Interviewer: The target is 50S ribosomal protein L29 from Gluconobacter: MMSRELKELETARSEMREVRDFLKRADVKAALSGLNSDALFEVTFRASRSIVRINNVIERQQQLETA

The starting binder is an antibody Fv: VH: QVQLVQSGAEVKKPGASVKVSCKASGYTFDDYYIHWVRQAPGQGLEWVGWISPDFGETFYAQKFRGRVTMTRDTSISTAYMELSRLRSDDTAVYYCARLSLTDYSSMLAYWGRGTLVTVSS VL: QAVLTQPPSVSGAPGQRVTISCTGSSSNIGRGYDVHWYQQLPGTAPKLLIYGNNERPSGVPDRFSGSKSGTSASLAITGLQAEDEADYYCQSSTRNPRILVFGGGTQLTVL

This is the structural model for those sequences.
Amino acid sequence: MMSRELKELETARSEMREVRDFLKRADVKAALSGLNSDALFEVTFRASRSIVRINNVIERQQQLETA
Amino acid sequence: QVQLVQSGAEVKKPGASVKVSCKASGYTFDDYYIHWVRQAPGQGLEWVGWISPDFGETFYAQKFRGRVTMTRDTSISTAYMELSRLRSDDTAVYYCARLSLTDYSSMLAYWGRGTLVTVSS
Amino acid sequence: QAVLTQPPSVSGAPGQRVTISCTGSSSNIGRGYDVHWYQQLPGTAPKLLIYGNNERPSGVPDRFSGSKSGTSASLAITGLQAEDEADYYCQSSTRNPRILVFGGGTQLTVL
């Protein structure tokens, strides 16, 4: 029942959640903060935004496929 | 069904602090920002700030910096907003909301019912 | 600072068309940031009405429509009905994409 499009979107979301989990590690956060004052914030902000964007596309695709 | 359930009304004296809670359900809490927006009686909507539940990162409107603290507990999918050194002009309904940030459309934006905070002597 | 300006009030008769403007600047709407619209019925929380300038969420009638041009956005309501009497807010962001801005709100009266 799940389309190839939905499967690919869910895989992309899963991979971004793995990136997010990597960025939550204390040693990774420390390394990014050590590069410059904004590095950690910019990377985590973009990771969070990417997950929101993928979720919005998944929700739209799910609505289309059930309609 | 996405729901944002807020804590009950509060009455405070000037100089006190208030902490409002917002429990999310029906979606992956860590995946979305939680915004706080207030509305004084008879007035428009005023954005207070947001929290990223996944990282605990916060960003506050300039007007509230130094007085507001936003936190979350991911184990119970709950966001919190604490406002300190309350003044009578902080009397407002405080909403939590799952909103789109910047250029991104949210197909579905969700608002809590609001928490009335009254500051009077 | 980033300001989105809405008329304080608009009115129309049942069945008519009304528009509500949301005027920004080159630092917000003029930079291409999306505009969203919320409807707030008396005594209730705001509800998403239009997102991404012109998209309607499920359950919003097609007589509500949005548009954006230059530094301004517009909400149009056709076939005006008594239940449309509410406050309407536009929302966008600023040069700093972390900041949200609401318009001042427009009270719609159906006469």

Where does it sit?

Designer: On a helical surface, where target Phe41, Phe45 and Val52 offer nonpolar patches among arginines. Heavy Tyr33, Trp50 and Phe55 supply aromatic packing, heavy Asp31 and Asp54 pair with target Arg20, and light Arg98 pairs with target Glu42. Numbering is sequential along each chain. All structures and outcomes here are computed, and would need experiments to confirm them.

Interviewer: What happens in the first trial, heavy leucine 101 to phenylalanine in CDR-H3?

Designer: Computed binding goes up, making this the running best. Leucine has no steady contact, whereas the larger ring reaches target Phe45, Arg49 and Val52. That packing seems to outweigh a lost hydrogen bond between heavy Tyr32 and target Glu59.

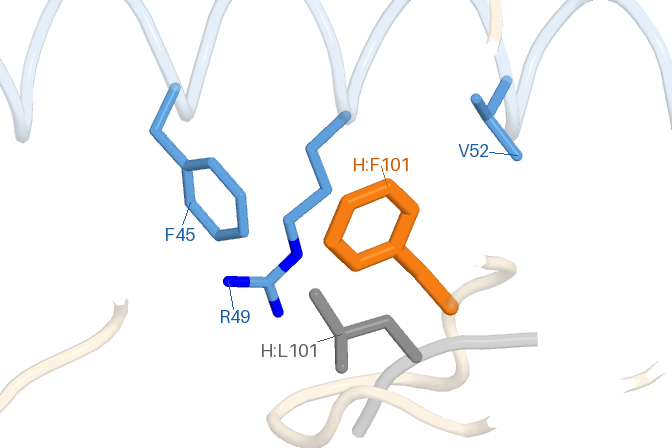
Heavy leucine 101 (old, gray) to phenylalanine (new, orange), with target Phe45, Arg49 and Val52 in blue. These views use one predicted model apiece and draw its polar contacts as dashes; the text follows the consensus of the predictions, so the two can differ.

Interviewer: And heavy phenylalanine 101 to glutamine, with light proline 97 to glutamate in CDR-L3?

Designer: A large predicted loss. The phenylalanine's packing is given up along with the proline's against target Phe41 and Phe45. Polar replacements may suit that surface poorly, but the variant cannot be placed reliably, and neither mutation can be blamed alone.

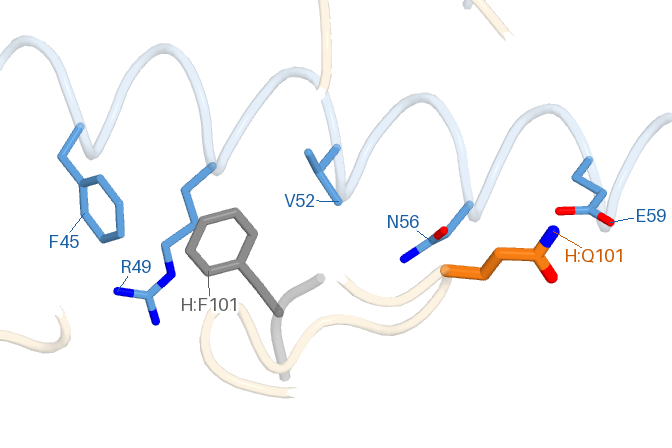
Heavy phenylalanine 101 to glutamine, overlaid on the earlier pose near target Phe45, Arg49 and Val52.

Interviewer: What about heavy aspartate 31 to phenylalanine in CDR-H1, with heavy phenylalanine 101 to leucine?

Designer: The pair is predicted to destabilize the complex severely, leaving its arrangement uncertain. The aspartate forms salt bridges with target Arg17 and Arg20, touches Ile51 and hydrogen-bonds to Asn55. Since leucine merely restores the starting residue, losing the acid is the likelier cause.

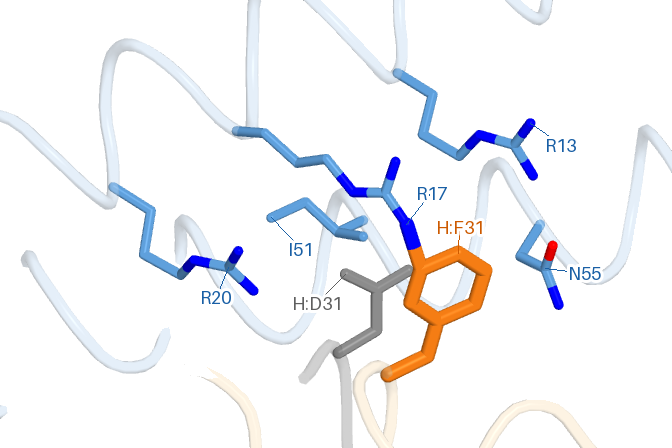
Heavy aspartate 31 to phenylalanine, with target Arg17, Arg20, Ile51 and Asn55.

Interviewer: How does heavy glutamate 57 to asparagine fare in CDR-H2?

Designer: It is superior by the score and is carried forward. Glutamate only grazes target Phe41, while asparagine rests against it and hydrogen-bonds to target Thr44. Heavy Ser52 also gains a hydrogen bond to target Ser48. The shorter, neutral amide apparently fits better beside the ring.

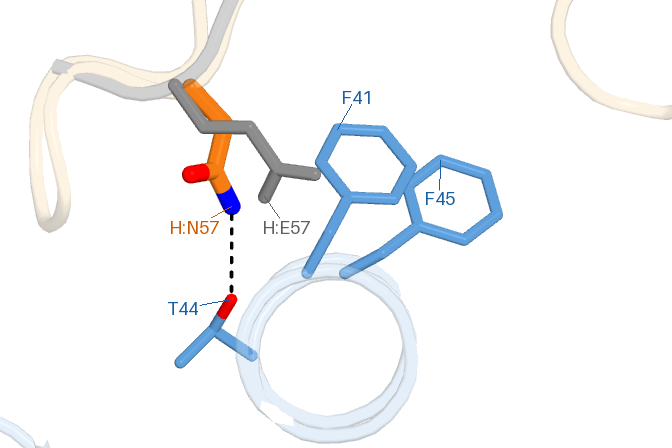
Heavy glutamate 57 to asparagine near target Phe41, Thr44 and Phe45, with the old binder overlaid on the new pose.

Interviewer: What does heavy tyrosine 33 to glycine do in CDR-H1?

Designer: Computed binding goes down sharply. Tyrosine lies against target Phe45, Ser48, Arg49 and Val52, and hydrogen-bonds to the Phe45 backbone. Glycine yields no dependable structure of the complex, plausibly because it leaves a central gap and loosens the loop.

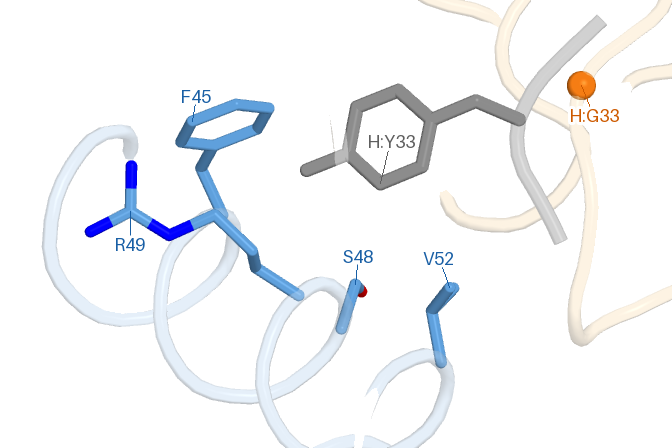
Heavy tyrosine 33 to glycine, with target Phe45, Ser48, Arg49 and Val52.

Interviewer: And heavy phenylalanine 55 to methionine, in CDR-H2?

Designer: The predicted effect is strongly negative, with no trustworthy placement. The ring nestles among target Arg20, Leu23, Lys24 and Thr44. Methionine is also nonpolar, so a flat, rigid shape seems to matter here as well.

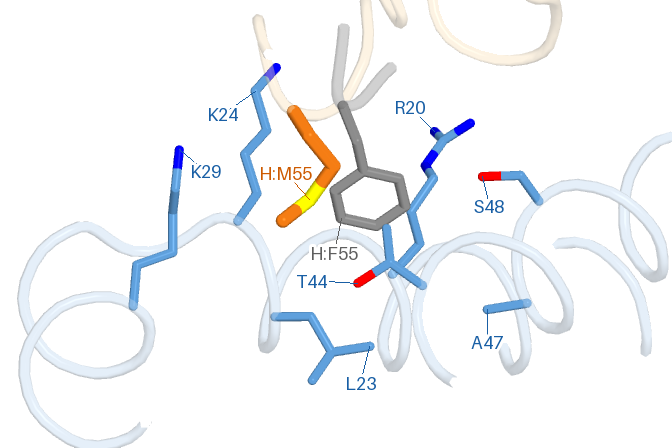
Heavy phenylalanine 55 to methionine, with target Arg20, Leu23, Lys24 and Thr44.

Interviewer: In the same loop, what comes of heavy tryptophan 50 to aspartate?

Designer: It is far inferior by the score. Tryptophan covers target Phe41 and Phe45. A small acid probably cannot replace that broad aromatic surface and would be costly to bury, though its own contacts are unresolved.

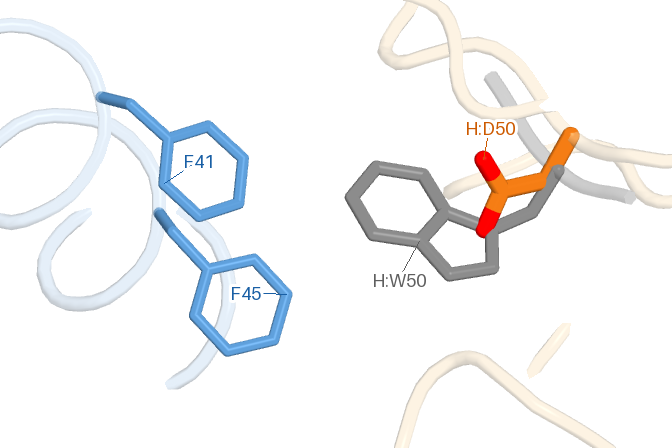
Heavy tryptophan 50 to aspartate, with target Phe41 and Phe45.

Interviewer: Suppose heavy aspartate 31 goes to threonine, and light arginine 98 to lysine in CDR-L3?

Designer: That brings a steep predicted loss and no reliable pose. Threonine lacks the charge to pair with target Arg17 and Arg20. Lysine stays positive, but may not reproduce arginine's salt bridge to target Glu42 and packing against Phe41 and Phe45. This trial cannot separate the two effects.

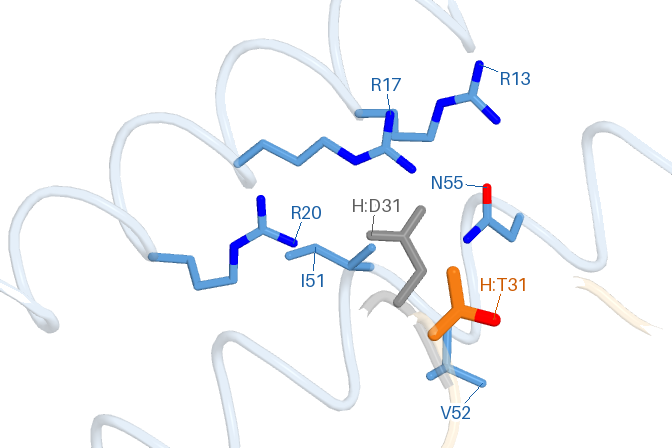
Heavy aspartate 31 to threonine, with target Arg17, Arg20, Ile51 and Asn55.

Interviewer: What about heavy aspartate 31 to glutamine alone?

Designer: It is predicted to destabilize the complex greatly, and the binder's position becomes uncertain. Glutamine can hydrogen-bond, but it is longer and cannot form salt bridges with the target arginines. Every replacement tried here removes the charge, which suggests that the site needs it.

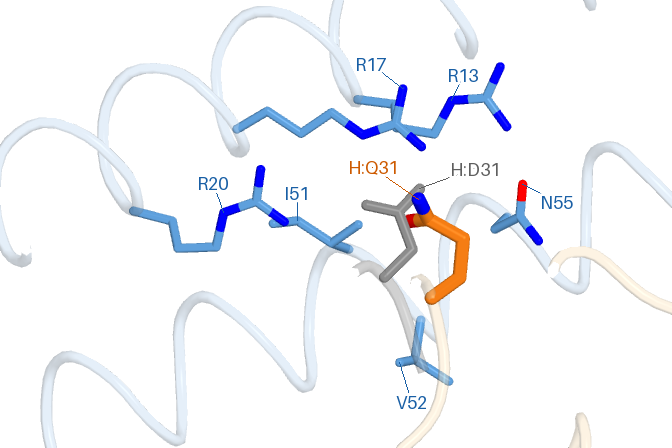
Heavy aspartate 31 to glutamine, with target Arg17, Arg20, Ile51 and Asn55.

Interviewer: How about heavy aspartate 54 to tyrosine with heavy phenylalanine 55 to asparagine, both in CDR-H2?

Designer: Computed binding goes far down, without a credible pose. The aspartate makes a salt bridge to target Arg20 and a hydrogen bond to Ser48, while the phenylalanine packs alongside. Losing either the charge or that packing could be responsible, as could tyrosine's bulk.

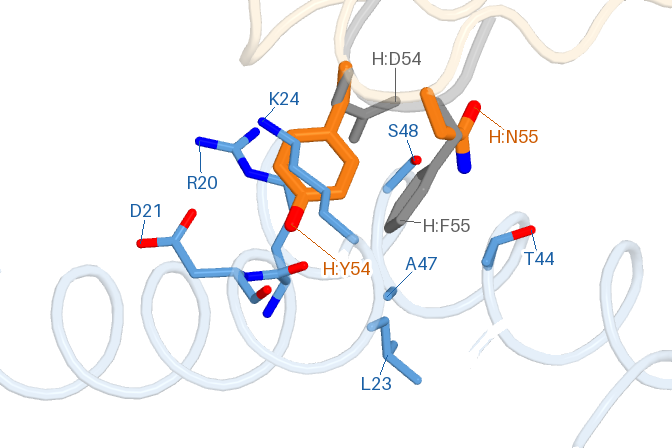
Heavy aspartate 54 to tyrosine and phenylalanine 55 to asparagine, overlaid on the earlier pose near target Arg20, Leu23, Lys24 and Ser48.

Interviewer: And heavy phenylalanine 101 to tyrosine?

Designer: The predicted effect is about neutral, so phenylalanine stays. In the running best, its ring now meets target Arg49, Val52 and Arg53, and its backbone hydrogen-bonds to target Asn56. Tyrosine keeps all of this and adds a hydrogen bond to Arg49, which may only repay the hydroxyl's lost contact with water.

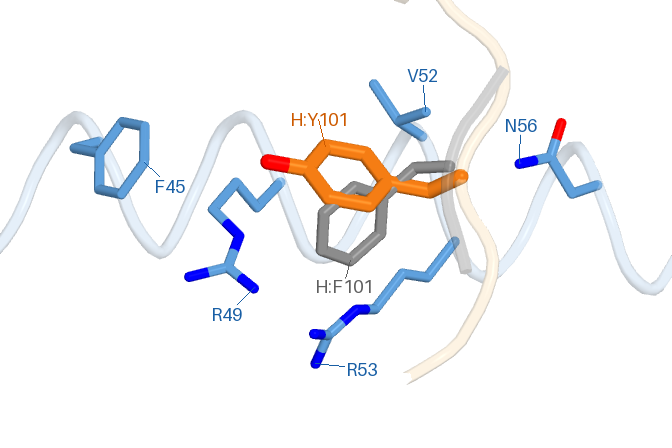
Heavy phenylalanine 101 to tyrosine, with target Arg49, Val52, Arg53 and Asn56.

Interviewer: What does light proline 97 to glutamate do by itself?

Designer: It is predicted to stabilize the complex and joins the running best. Proline by now only brushes target Phe45 and Arg49, whereas glutamate forms a salt bridge with Arg49. Light Glu55 gains another with target Arg60, although heavy Phe101 loses its contacts with target Arg49, Val52 and Asn56. Charge pairing seems to more than compensate. The earlier loss involving this mutation may therefore reflect heavy Gln101 or the combination, though heavy position 57 has also changed since.

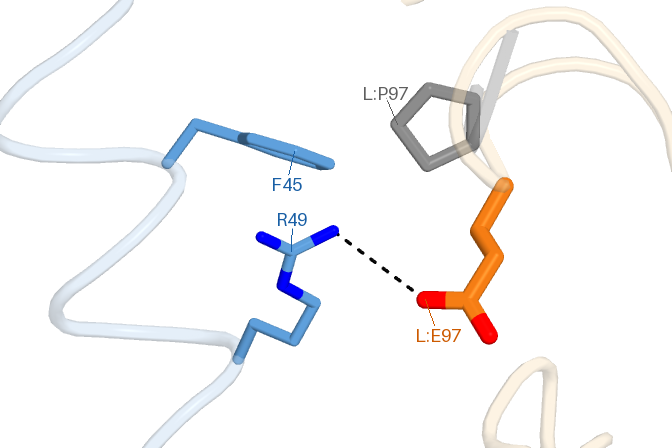
Light proline 97 to glutamate, with target Phe45 and Arg49.

Interviewer: What follows from heavy tyrosine 32 to aspartate in CDR-H1?

Designer: Computed binding is essentially unchanged, and tyrosine remains. Packing against target Asn55 gives way to packing against Val52. Aspartate gains no salt bridge, so this looks like an even exchange of modest contacts.

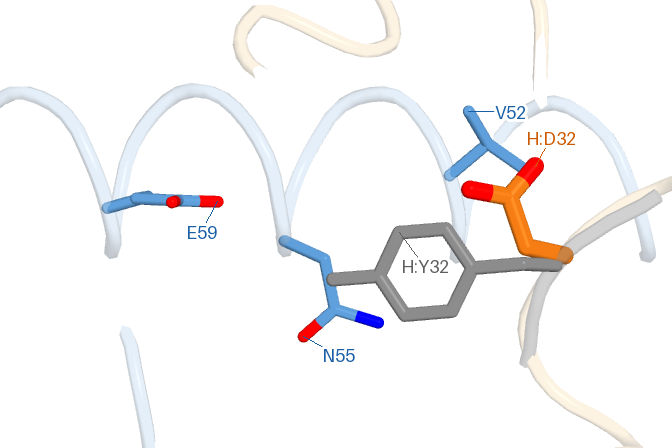
Heavy tyrosine 32 to aspartate, with target Val52, Asn55 and Glu59.

Interviewer: And heavy methionine 107 to glutamate in CDR-H3?

Designer: It is roughly level by the score and is not kept. Methionine lies against target Asn56 and Glu59, while glutamate touches and hydrogen-bonds to target Gln63. This polar end of the site appears to accommodate either.

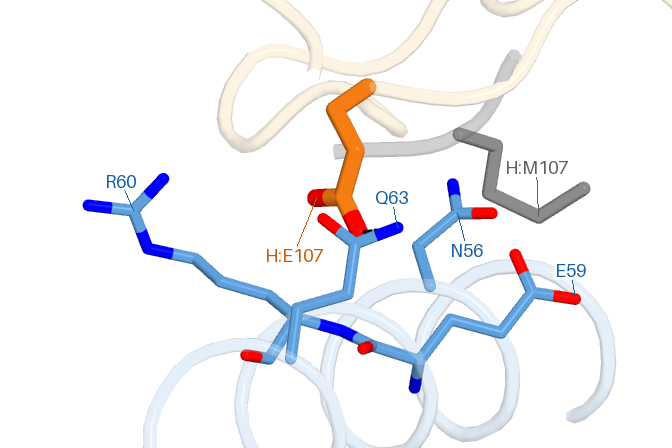
Heavy methionine 107 to glutamate, with target Asn56, Glu59 and Gln63.

Interviewer: What about heavy tyrosine 33 to phenylalanine with heavy phenylalanine 101 to leucine?

Designer: A predicted gain, and both are kept. Heavy Phe33 retains tyrosine's packing against target Phe45, Ser48 and Val52, and adds Arg49. Tyrosine no longer makes its hydrogen bond at this stage, so the hydroxyl may be dispensable. Heavy Phe101 has no persistent contact left, and leucine just skims target Phe45. Neither mutation can take the credit alone.

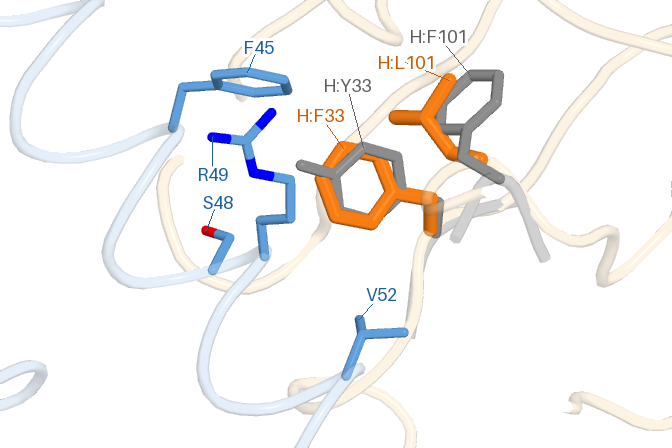
Heavy tyrosine 33 to phenylalanine and phenylalanine 101 to leucine, with target Phe45, Ser48, Arg49 and Val52.

Interviewer: Which design is best overall?

Designer: The one from that trial: VH: QVQLVQSGAEVKKPGASVKVSCKASGYTFDDYFIHWVRQAPGQGLEWVGWISPDFGNTFYAQKFRGRVTMTRDTSISTAYMELSRLRSDDTAVYYCARLSLTDYSSMLAYWGRGTLVTVSS VL: QAVLTQPPSVSGAPGQRVTISCTGSSSNIGRGYDVHWYQQLPGTAPKLLIYGNNERPSGVPDRFSGSKSGTSASLAITGLQAEDEADYYCQSSTRNERILVFGGGTQLTVL

It is far superior to the start by the score, and its interface is predicted with confidence. It carries heavy Phe33, heavy Asn57 and light Glu97, with heavy position 101 back at leucine.

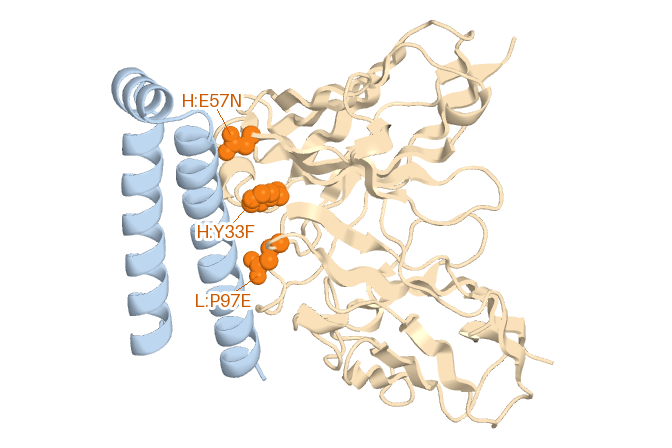
The whole final complex, with the target pale blue, the binder pale orange and side chains that differ from the start as orange spheres.

Interviewer: So what does this target want from a binder?

Designer: The predictions favor an aromatic core bordered by matched charges. Heavy Phe33 and Trp50 cover the target's Phe41, Phe45 and Val52 surface, and heavy Phe55 sits by target Leu23. Acids face the target's arginines: heavy Asp31 at Arg17 and Arg20, heavy Asp54 at Arg20, and light Glu97 at Arg49 and, in the final design, Arg53. Light Arg98 answers target Glu42, although it and heavy Asp54 are only changed alongside other mutations. A short, neutral amide suits heavy position 57.

Heavy positions 32 and 107 look more tolerant, and the value of a ring at heavy 101 seems to depend on its neighbours. The predictions argue most clearly against neutralizing heavy Asp31 or giving up the aromatic rings at heavy positions 33, 50 and 55.